# Editing a nanobody against cytidylate kinase

The target was cytidylate kinase from candidate division WS6 bacterium 34_10.

Target sequence: MERKERDSSKGYLFVVGGPGGSGCSVISRMLAKRFNLRLIYAGKLFRDAVRKRGYEDFEDFYTSSNKESLLDLDREVDRRLIQESNGQDLLFDSKAFAGIAHIKDIPCTVRIWLTASLNVRALRHLGKQEVEGKGFFERFRMYMRERKNLKKRWKLDKERYFKLYGVDYTKPELYNDIVIDSSNMNEEETFNLILKKLENGQYLKK

Starting nanobody, numbered sequentially along the chain: DVQLQASGGGSVQAGGSLRLSCVASQNISSFPHMGWYRQVPGSQRERVALITVVQGFYAGSVEGRFTISRDNAKNSIYLQMNNLKPEDSAVYYCRAYGSGSYWGQGTQVTVSS

Predicted starting complex, target first:
Amino acid sequence: MERKERDSSKGYLFVVGGPGGSGCSVISRMLAKRFNLRLIYAGKLFRDAVRKRGYEDFEDFYTSSNKESLLDLDREVDRRLIQESNGQDLLFDSKAFAGIAHIKDIPCTVRIWLTASLNVRALRHLGKQEVEGKGFFERFRMYMRERKNLKKRWKLDKERYFKLYGVDYTKPELYNDIVIDSSNMNEEETFNLILKKLENGQYLKK
Amino acid sequence: DVQLQASGGGSVQAGGSLRLSCVASQNISSFPHMGWYRQVPGSQRERVALITVVQGFYAGSVEGRFTISRDNAKNSIYLQMNNLKPEDSAVYYCRAYGSGSYWGQGTQVTVSS
């Protein structure tokens, strides 16, 4: 056995992560409902911590503060997630927590990574409502801007957590039990594949 | 294939020190993470320390007493074990995380009262 087992009295701890536009939020909600888990969004904890420091959002914080302050904020959110992991029947929606759990030897029931091609992630993240009623050139420009923003944000996230802990997000298989490329699947197909892998891997033993 | 050679075990009295070494057959820069595990007979292996390219991380039972370090020039990681206690007695194994997961052979540490 290469990982510490979770205390069975605490029930489940699921971890779901992936780059922006990979469908993590939808899948997290579906899994939390299916298994009756309390869903914690690491992104919300991060935004709350930013606002507690007097900033409007991440961009305001990032452009207004130094790099060490950003790492301190990451450390604060990570500590909060570690504390929350001692709770009952949880799902963490977090890009970072699978890596944190690996390096700090925190027991989880299962760690799931969702990915998709950059093109697919950009289309999903942009959303139909934002482009409705717009001409071809404007829709293409919005898509290309979104694609550029996702690539930039993913690079920044990788660099921050590599600097902070030495976590290499280019190799999610180091930290996750289940890695799924959803580029050619909708949410229901992705969810059903996850359920199949949960059964086949026997992660839900009692 | 990757080979890991662990050494430096031995017998020591409580309060003493030992330094374990683990030498890899490949350049360890290709392993983002490496670590030390220990096993007492009848128990599962437990992780004692992990080192990334940035810093070390420790089990609570050894924090403050053990230090993991990495020397890329010697393709080695080390575990400096200070203020040893009888409960630290175990077979110690090194591990590398790369394209796969690789284990060294064990080295025995025995701490007497």

None of these binders was made or assayed; all structures and binding effects are predictions.

## The three CDRs and the adjoining framework

Trial 1 combined Leu50Phe and Val53Leu in CDR2 with Arg95Tyr in CDR3. Leu50 had rested against target Ile103, Val53 against target Phe162, and Arg95 had formed a salt bridge with target Glu2. Under these edits, the interface was predicted to become much weaker, and the starting sequence remained the working design. The variant could not be placed reliably on the target. Extra bulk or the lost charge pair might have been responsible.

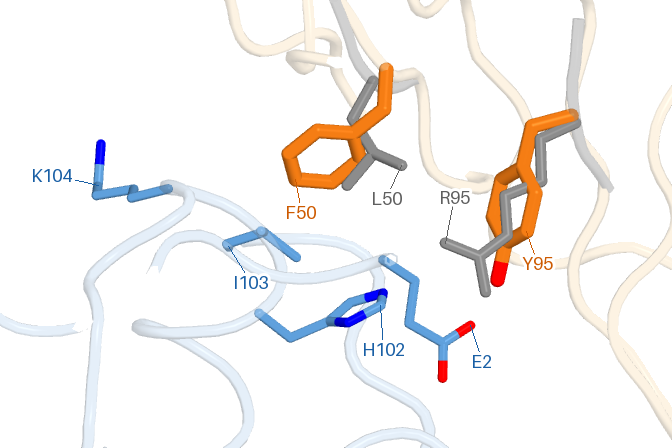
Leu50Phe and Arg95Tyr, laid onto the earlier pose near target Glu2 and Ile103, with old side chains gray, new ones orange and target residues blue. These views use one predicted model apiece and draw its polar contacts as dashes; the text goes by what most predictions agree on, which may be fewer bonds.

Trial 2 made the single CDR2 edit Thr52Asn. The threonine had hydrogen-bonded to the backbone of target Tyr165 and lain against Tyr165 and Gly166. The change hurt predicted binding and was dropped. No dependable binding geometry emerged. Asparagine can also form hydrogen bonds, but its polar group reaches farther, which may have fitted poorly in the loop as it then stood.

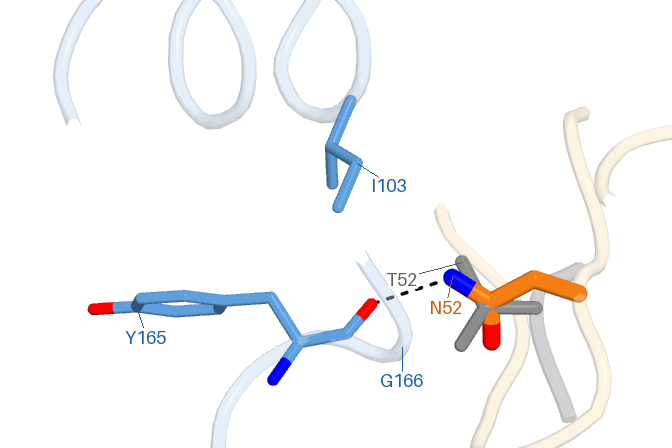
Thr52Asn beside target Tyr165 and Gly166.

Trial 3 paired His33Val in CDR1 with Leu50Ile. His33 had both contacted and hydrogen-bonded to target Tyr175, while Leu50 had touched target Ile103. With both introduced, modelled binding was far looser, and neither was kept. The position of the nanobody became uncertain. A valine side chain cannot make the histidine's hydrogen bond, a plausible cost, although the reshaped residue 50 could also have contributed.

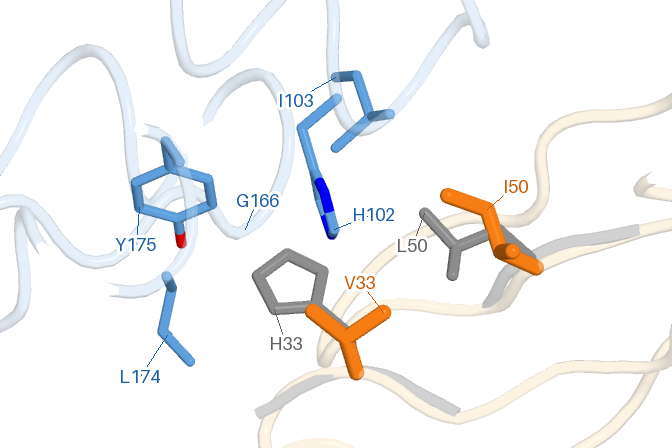
His33Val and Leu50Ile, laid onto the earlier pose near target Ile103 and Tyr175.

Trial 4 tested Tyr97Asn in CDR3, where the tyrosine had leaned on target His102. With asparagine in the binder, predicted affinity fell, so the tyrosine stayed. The complex had no well-defined arrangement. The short, neutral amide may have given up the ring's contact without supplying a good replacement.

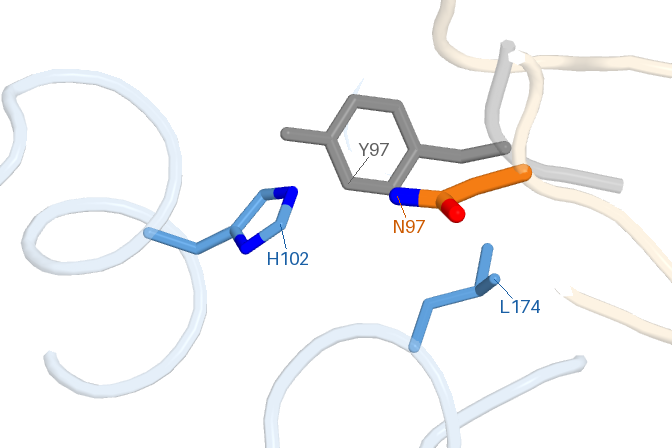
Tyr97Asn near target His102 and Leu174.

Trial 5 brought together His33Lys and the CDR2 edit Val54His. His33 had been bonded to target Tyr175, and Val54 had covered target Tyr165 and Gly166. Computed affinity worsened sharply, and the pair was discarded. No trustworthy pose was available to inspect. A flexible, charged lysine might have been a poor substitute for a compact ring, or histidine too large and polar for position 54.

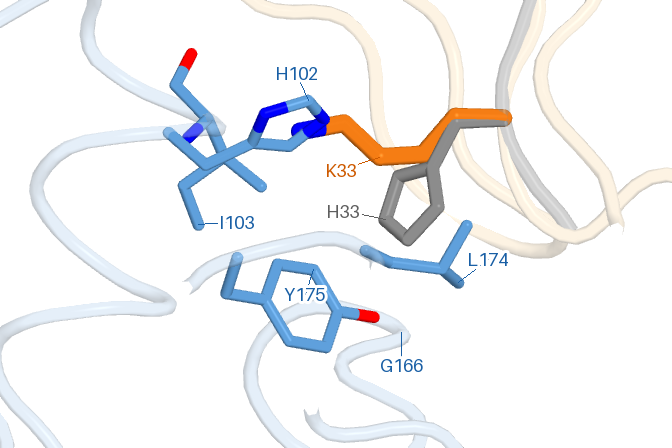
His33Lys, laid onto the earlier pose near target Leu174 and Tyr175.

Trial 6 combined Leu50Met with Tyr97Arg, replacing the residues that had touched target Ile103 and His102, respectively. The variant was expected to bind more weakly than the working design and was set aside. Its placement was unresolved. A positive charge beside His102 may have been unfavorable, but its effect could not be separated from that of the more flexible methionine.

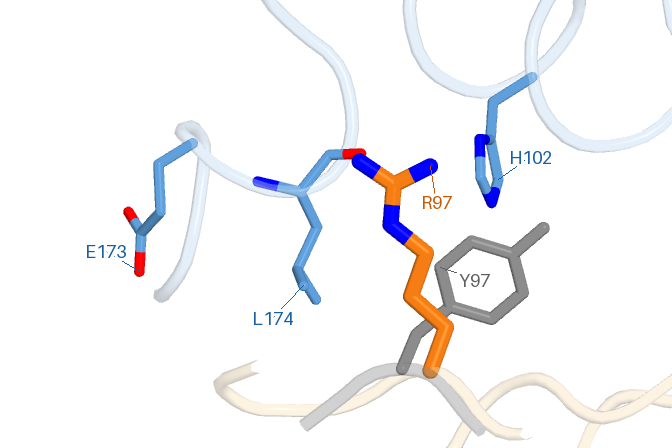
Tyr97Arg near target His102, Glu173 and Leu174.

Trial 7 made two CDR2 edits, Thr52Ile and Phe57Pro. Thr52 had bonded to the backbone of target Tyr165, and Phe57 had spanned target Ile103 and Tyr165. Under this pair, the modelled interface became much weaker, and the working design stood. Again the binding mode was uncertain. Isoleucine lacks a hydrogen-bonding side chain, and proline removes an aromatic ring while constraining the backbone, so either could have been costly.

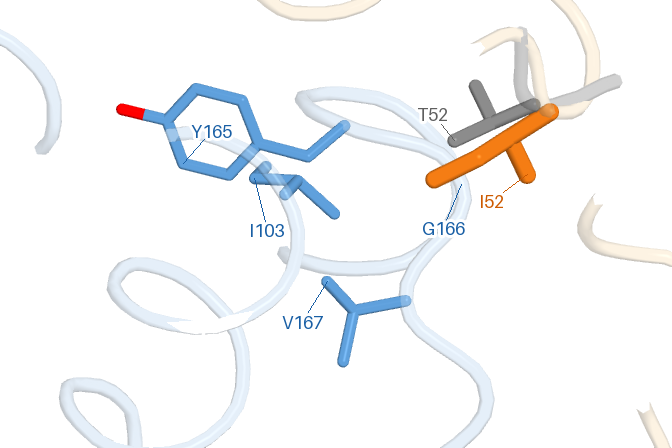
Thr52Ile, laid onto the earlier pose beside target Tyr165 and Gly166.

## The contacts around target His102 and Ile103

Trial 8 tested Tyr97Glu, again replacing the ring that had lain against target His102. The change helped predicted binding greatly, and this variant became the working design. Glu97 formed a hydrogen bond to His102, and framework Tyr37 gained contact with target Glu2. A carboxylate is a strong acceptor for a histidine NH. Its charge and reach probably explain why it served where the shorter asparagine and the positive arginine had not.

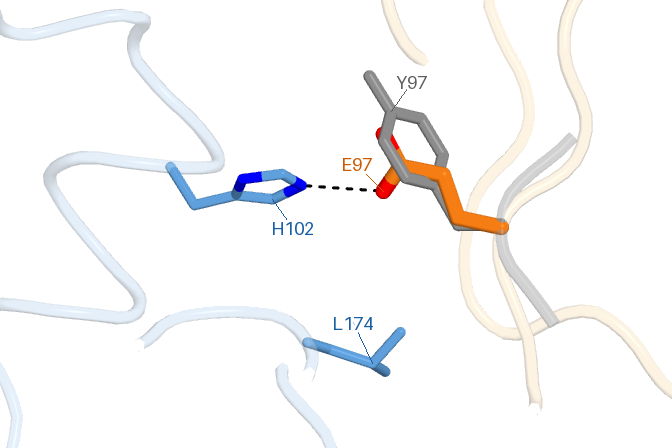
Tyr97Glu near target His102 and Leu174.

Trial 9 added a hydroxyl group through Phe57Tyr. The phenylalanine had touched target Ile103 and Tyr165. With tyrosine introduced, predicted binding held about steady, and the edit was not adopted. Tyr57 kept the Ile103 contact but exchanged Tyr165 for target Lys104, while binder Gln55 lost its hydrogen bond to the backbone of target Leu164. Either aromatic ring seemed adequate, with no net benefit from the hydroxyl.

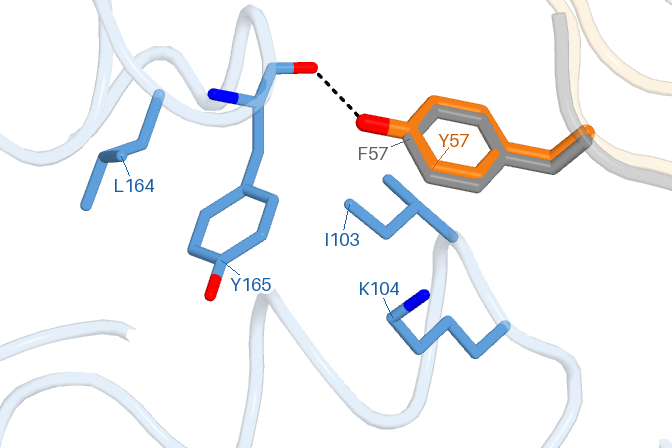
Phe57Tyr among target Ile103, Lys104 and Tyr165.

## CDR1 and the surface around target Leu174

Trial 10 paired Pro32Val in CDR1 with Arg95Lys. Pro32 had touched target Leu174, and Arg95 by now only grazed target Glu2. With these edits in the binder, predicted affinity rose, and both were carried forward. Val32 contacted target Asp168, Lys171 and Leu174, whereas Lys95 had no lasting partner. Elsewhere, framework Arg47 settled against target Ile103, Phe57 reached target Lys104, and Glu97 reached Leu174. The valine's broader contact was a plausible cause, although neither edit was tested alone.

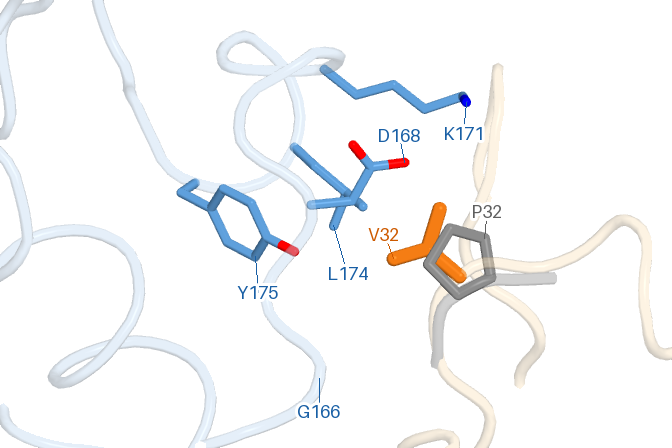
Pro32Val near target Asp168, Lys171 and Leu174.

Trial 11 changed that position again with Val32His, replacing the valine that had sat against target Asp168, Lys171 and Leu174. Computed affinity worsened, so valine was retained. His32 kept those neighbors and added a hydrogen bond to Asp168, while Glu97 lost contact with Leu174. The contacts did not clearly explain the decline. The new bond may not have repaid the cost of stripping water from the polar groups.

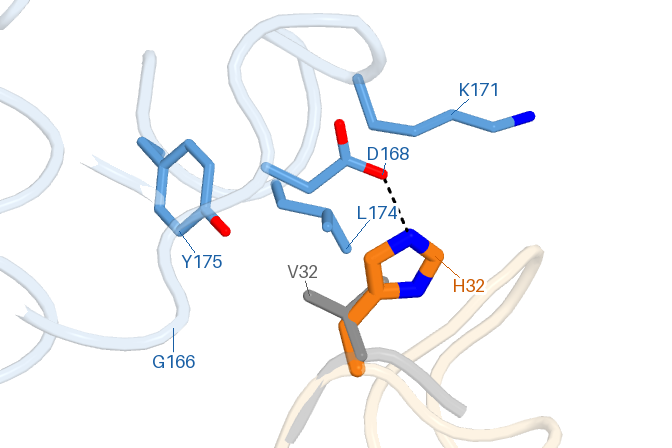
Val32His near target Asp168, Lys171 and Leu174.

## CDR2 and the target segment from Phe162 to Val167

Trial 12 combined Thr52Ala, Phe57Tyr and the CDR3 edit Ser99Ala. Thr52 had bonded to the backbone of target Tyr165 and touched Gly166. Phe57 had contacted target Ile103, Lys104 and Tyr165, and Ser99 had just brushed target Lys171. The variant was expected to bind more weakly than the working design and was not kept.

Ala52 still touched Gly166, but the bond to the Tyr165 backbone now came from Tyr57, which also stayed against Ile103. Ala99 had no stable contact, Val54 left Tyr165 and Gly166, and Glu97 left Leu174. Since Phe57Tyr alone had been neutral earlier, the missing hydroxyl at position 52 was a reasonable, though unproven, explanation.

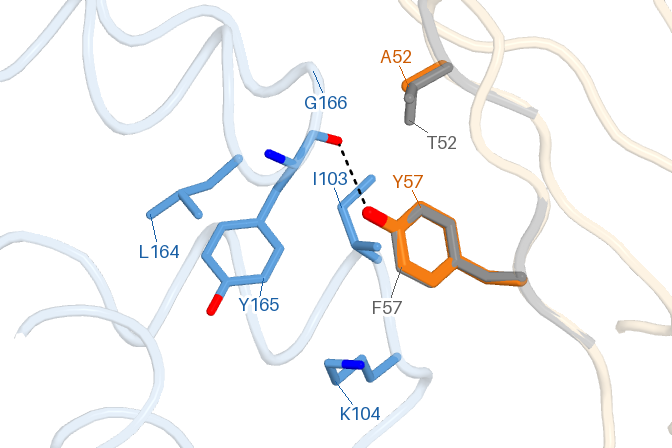
Thr52Ala and Phe57Tyr near target Ile103, Tyr165 and Gly166.

Trial 13 lengthened one side chain with Val54Leu. The valine had rested on target Tyr165 and Gly166. Under this edit, the predicted interface became weaker, and valine stayed. Leu54 kept both contacts and extended to target Lys163, while Glu97 again parted from target Leu174. The contacts alone gave no clear reason, but the compact valine may have fitted better against this stretch of backbone.

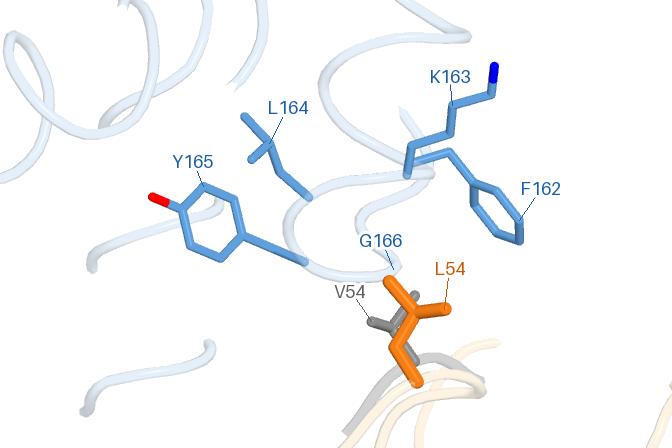
Val54Leu near target Lys163, Tyr165 and Gly166.

Trial 14 made three CDR2 edits: Thr52Asn, Val53Ala and Gln55Gly. Thr52 and Gln55 had hydrogen-bonded to the backbone of target Tyr165 and Leu164, respectively, and Val53 had touched target Phe162. Together the changes helped predicted binding, and all three entered the working design.

Asn52 bonded to the backbone of both Tyr165 and Gly166, Ala53 still met Phe162, and Gly55 made no persistent contact. His33 gained target Val167, while Val32, Phe57 and Glu97 lost target Lys171, Lys104 and Leu174, respectively. Thr52Asn alone had been unfavorable in trial 2, so its value apparently depended on context. Smaller neighbors and a more flexible loop may have let the amide line up with the target backbone, although the edits adopted in between could also have mattered.

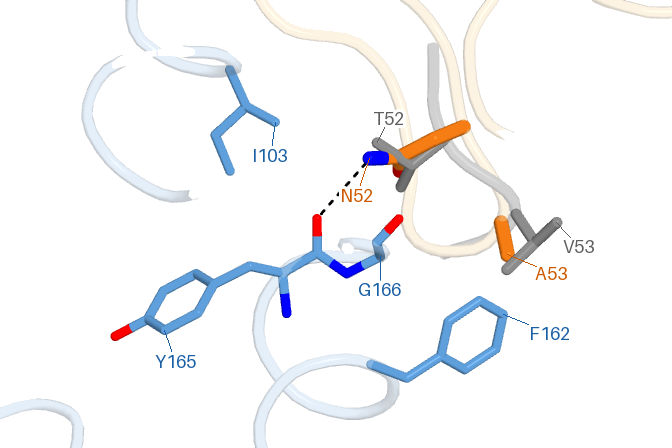
Thr52Asn and Val53Ala near target Phe162, Tyr165 and Gly166.

## Where CDR1 and CDR2 meet the target

Trial 15 combined His33Tyr, Leu50Phe and Val54Ala. His33 had touched target Val167 and bonded to Tyr175, Leu50 had met target Ile103, and Val54 had covered target Tyr165 and Gly166. With these edits introduced, modelled binding was far looser, and all were rejected. The nanobody had no convincing position on the target. The larger rings may have crowded the interface, or the alanine may have left a gap.

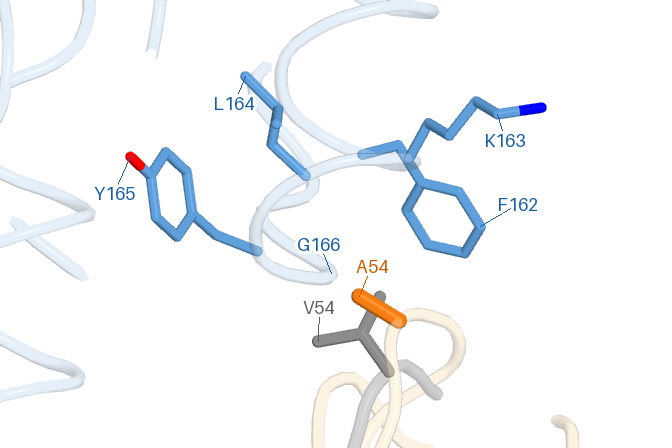
Val54Ala beside target Tyr165 and Gly166.

Trial 16 tested Phe57Pro by itself, removing the ring that had lain against target Ile103. With proline in the binder, predicted affinity fell steeply, so phenylalanine remained. Pro57 touched target Tyr165 instead. Arg47 lost its close packing against Ile103, His33 lost target Val167, and Asn52 lost its bond to the backbone of target Gly166. These scattered losses suggested that the ring, or the backbone shape it allowed, helped seat the whole binder.

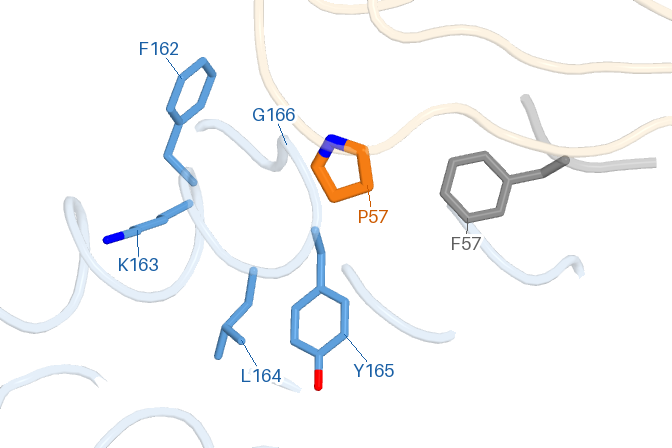
Phe57Pro near target Leu164 and Tyr165, with the old binder laid onto the new pose.

Trial 17 combined His33Ser, Asn52Leu and Phe57Met. His33 had engaged target Val167 and Tyr175, Asn52 the backbone of target Tyr165 and Gly166, and Phe57 target Ile103. Computed affinity worsened greatly, and the working design was unchanged. No reliable pose was found. Serine was probably too short to replace histidine, leucine lacked the amide, and methionine lacked the ring, but their separate effects were unknown.

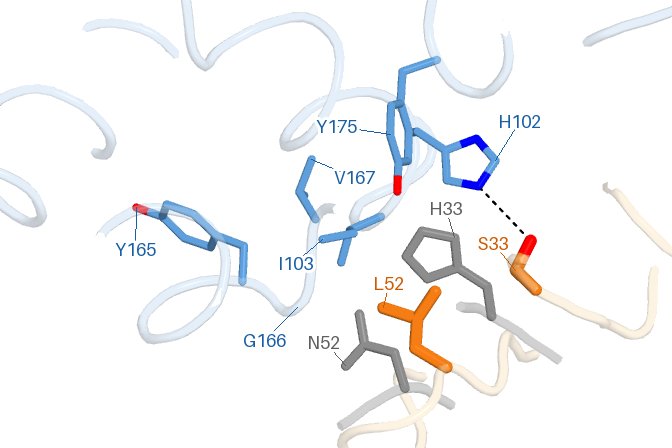
His33Ser and Asn52Leu near target Tyr165, Gly166, Val167 and Tyr175.

## What the target wants from a binder

The best design came from trial 14 and carried Pro32Val, Thr52Asn, Val53Ala, Gln55Gly, Arg95Lys and Tyr97Glu. It had a confidently modelled interface and was predicted to bind far better than the starting nanobody.

Final sequence: DVQLQASGGGSVQAGGSLRLSCVASQNISSFVHMGWYRQVPGSQRERVALINAVGGFYAGSVEGRFTISRDNAKNSIYLQMNNLKPEDSAVYYCKAEGSGSYWGQGTQVTVSS

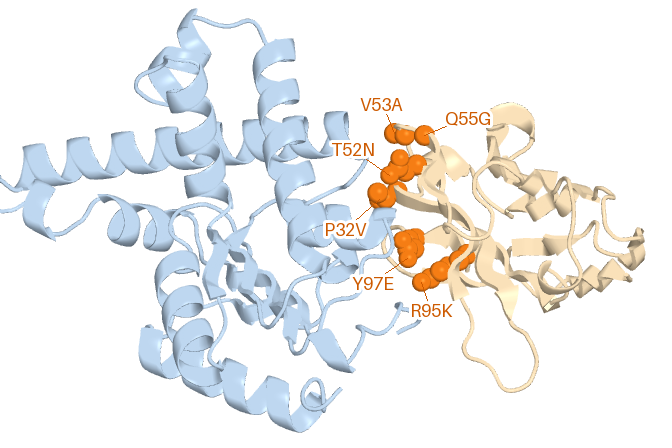
The final complex, with the target pale blue, the binder pale orange and side chains that differ from the start as orange spheres.

Around target His102 and Ile103, the predictions favored glutamate at binder position 97 to bond with the histidine, the clearest single gain. They also favored an aromatic ring at 57 against Ile103, with Leu50 alongside. Framework Arg47, never edited, bonded to the backbone of both target residues and touched target Asp105, while framework Tyr37 and Trp103 met target Glu2.

Along target Tyr165 and Gly166, the predictions favored a hydrogen-bonding side chain at 52 and a compact valine at 54. Threonine served at 52 in the original loop, and asparagine was favored only in the later design with Ala53 and Gly55. Toward target Leu174 and Tyr175, they favored a small hydrophobic valine at 32 and histidine at 33.

The predictions argued against proline at 57, asparagine at 97, and the larger histidine at 32 or leucine at 54, even though those last two added interactions. Variants with arginine at 97, a nonpolar residue at 52, or any replacement of His33 or Leu50 also fared worse, but always alongside other edits, so those cautions are less certain.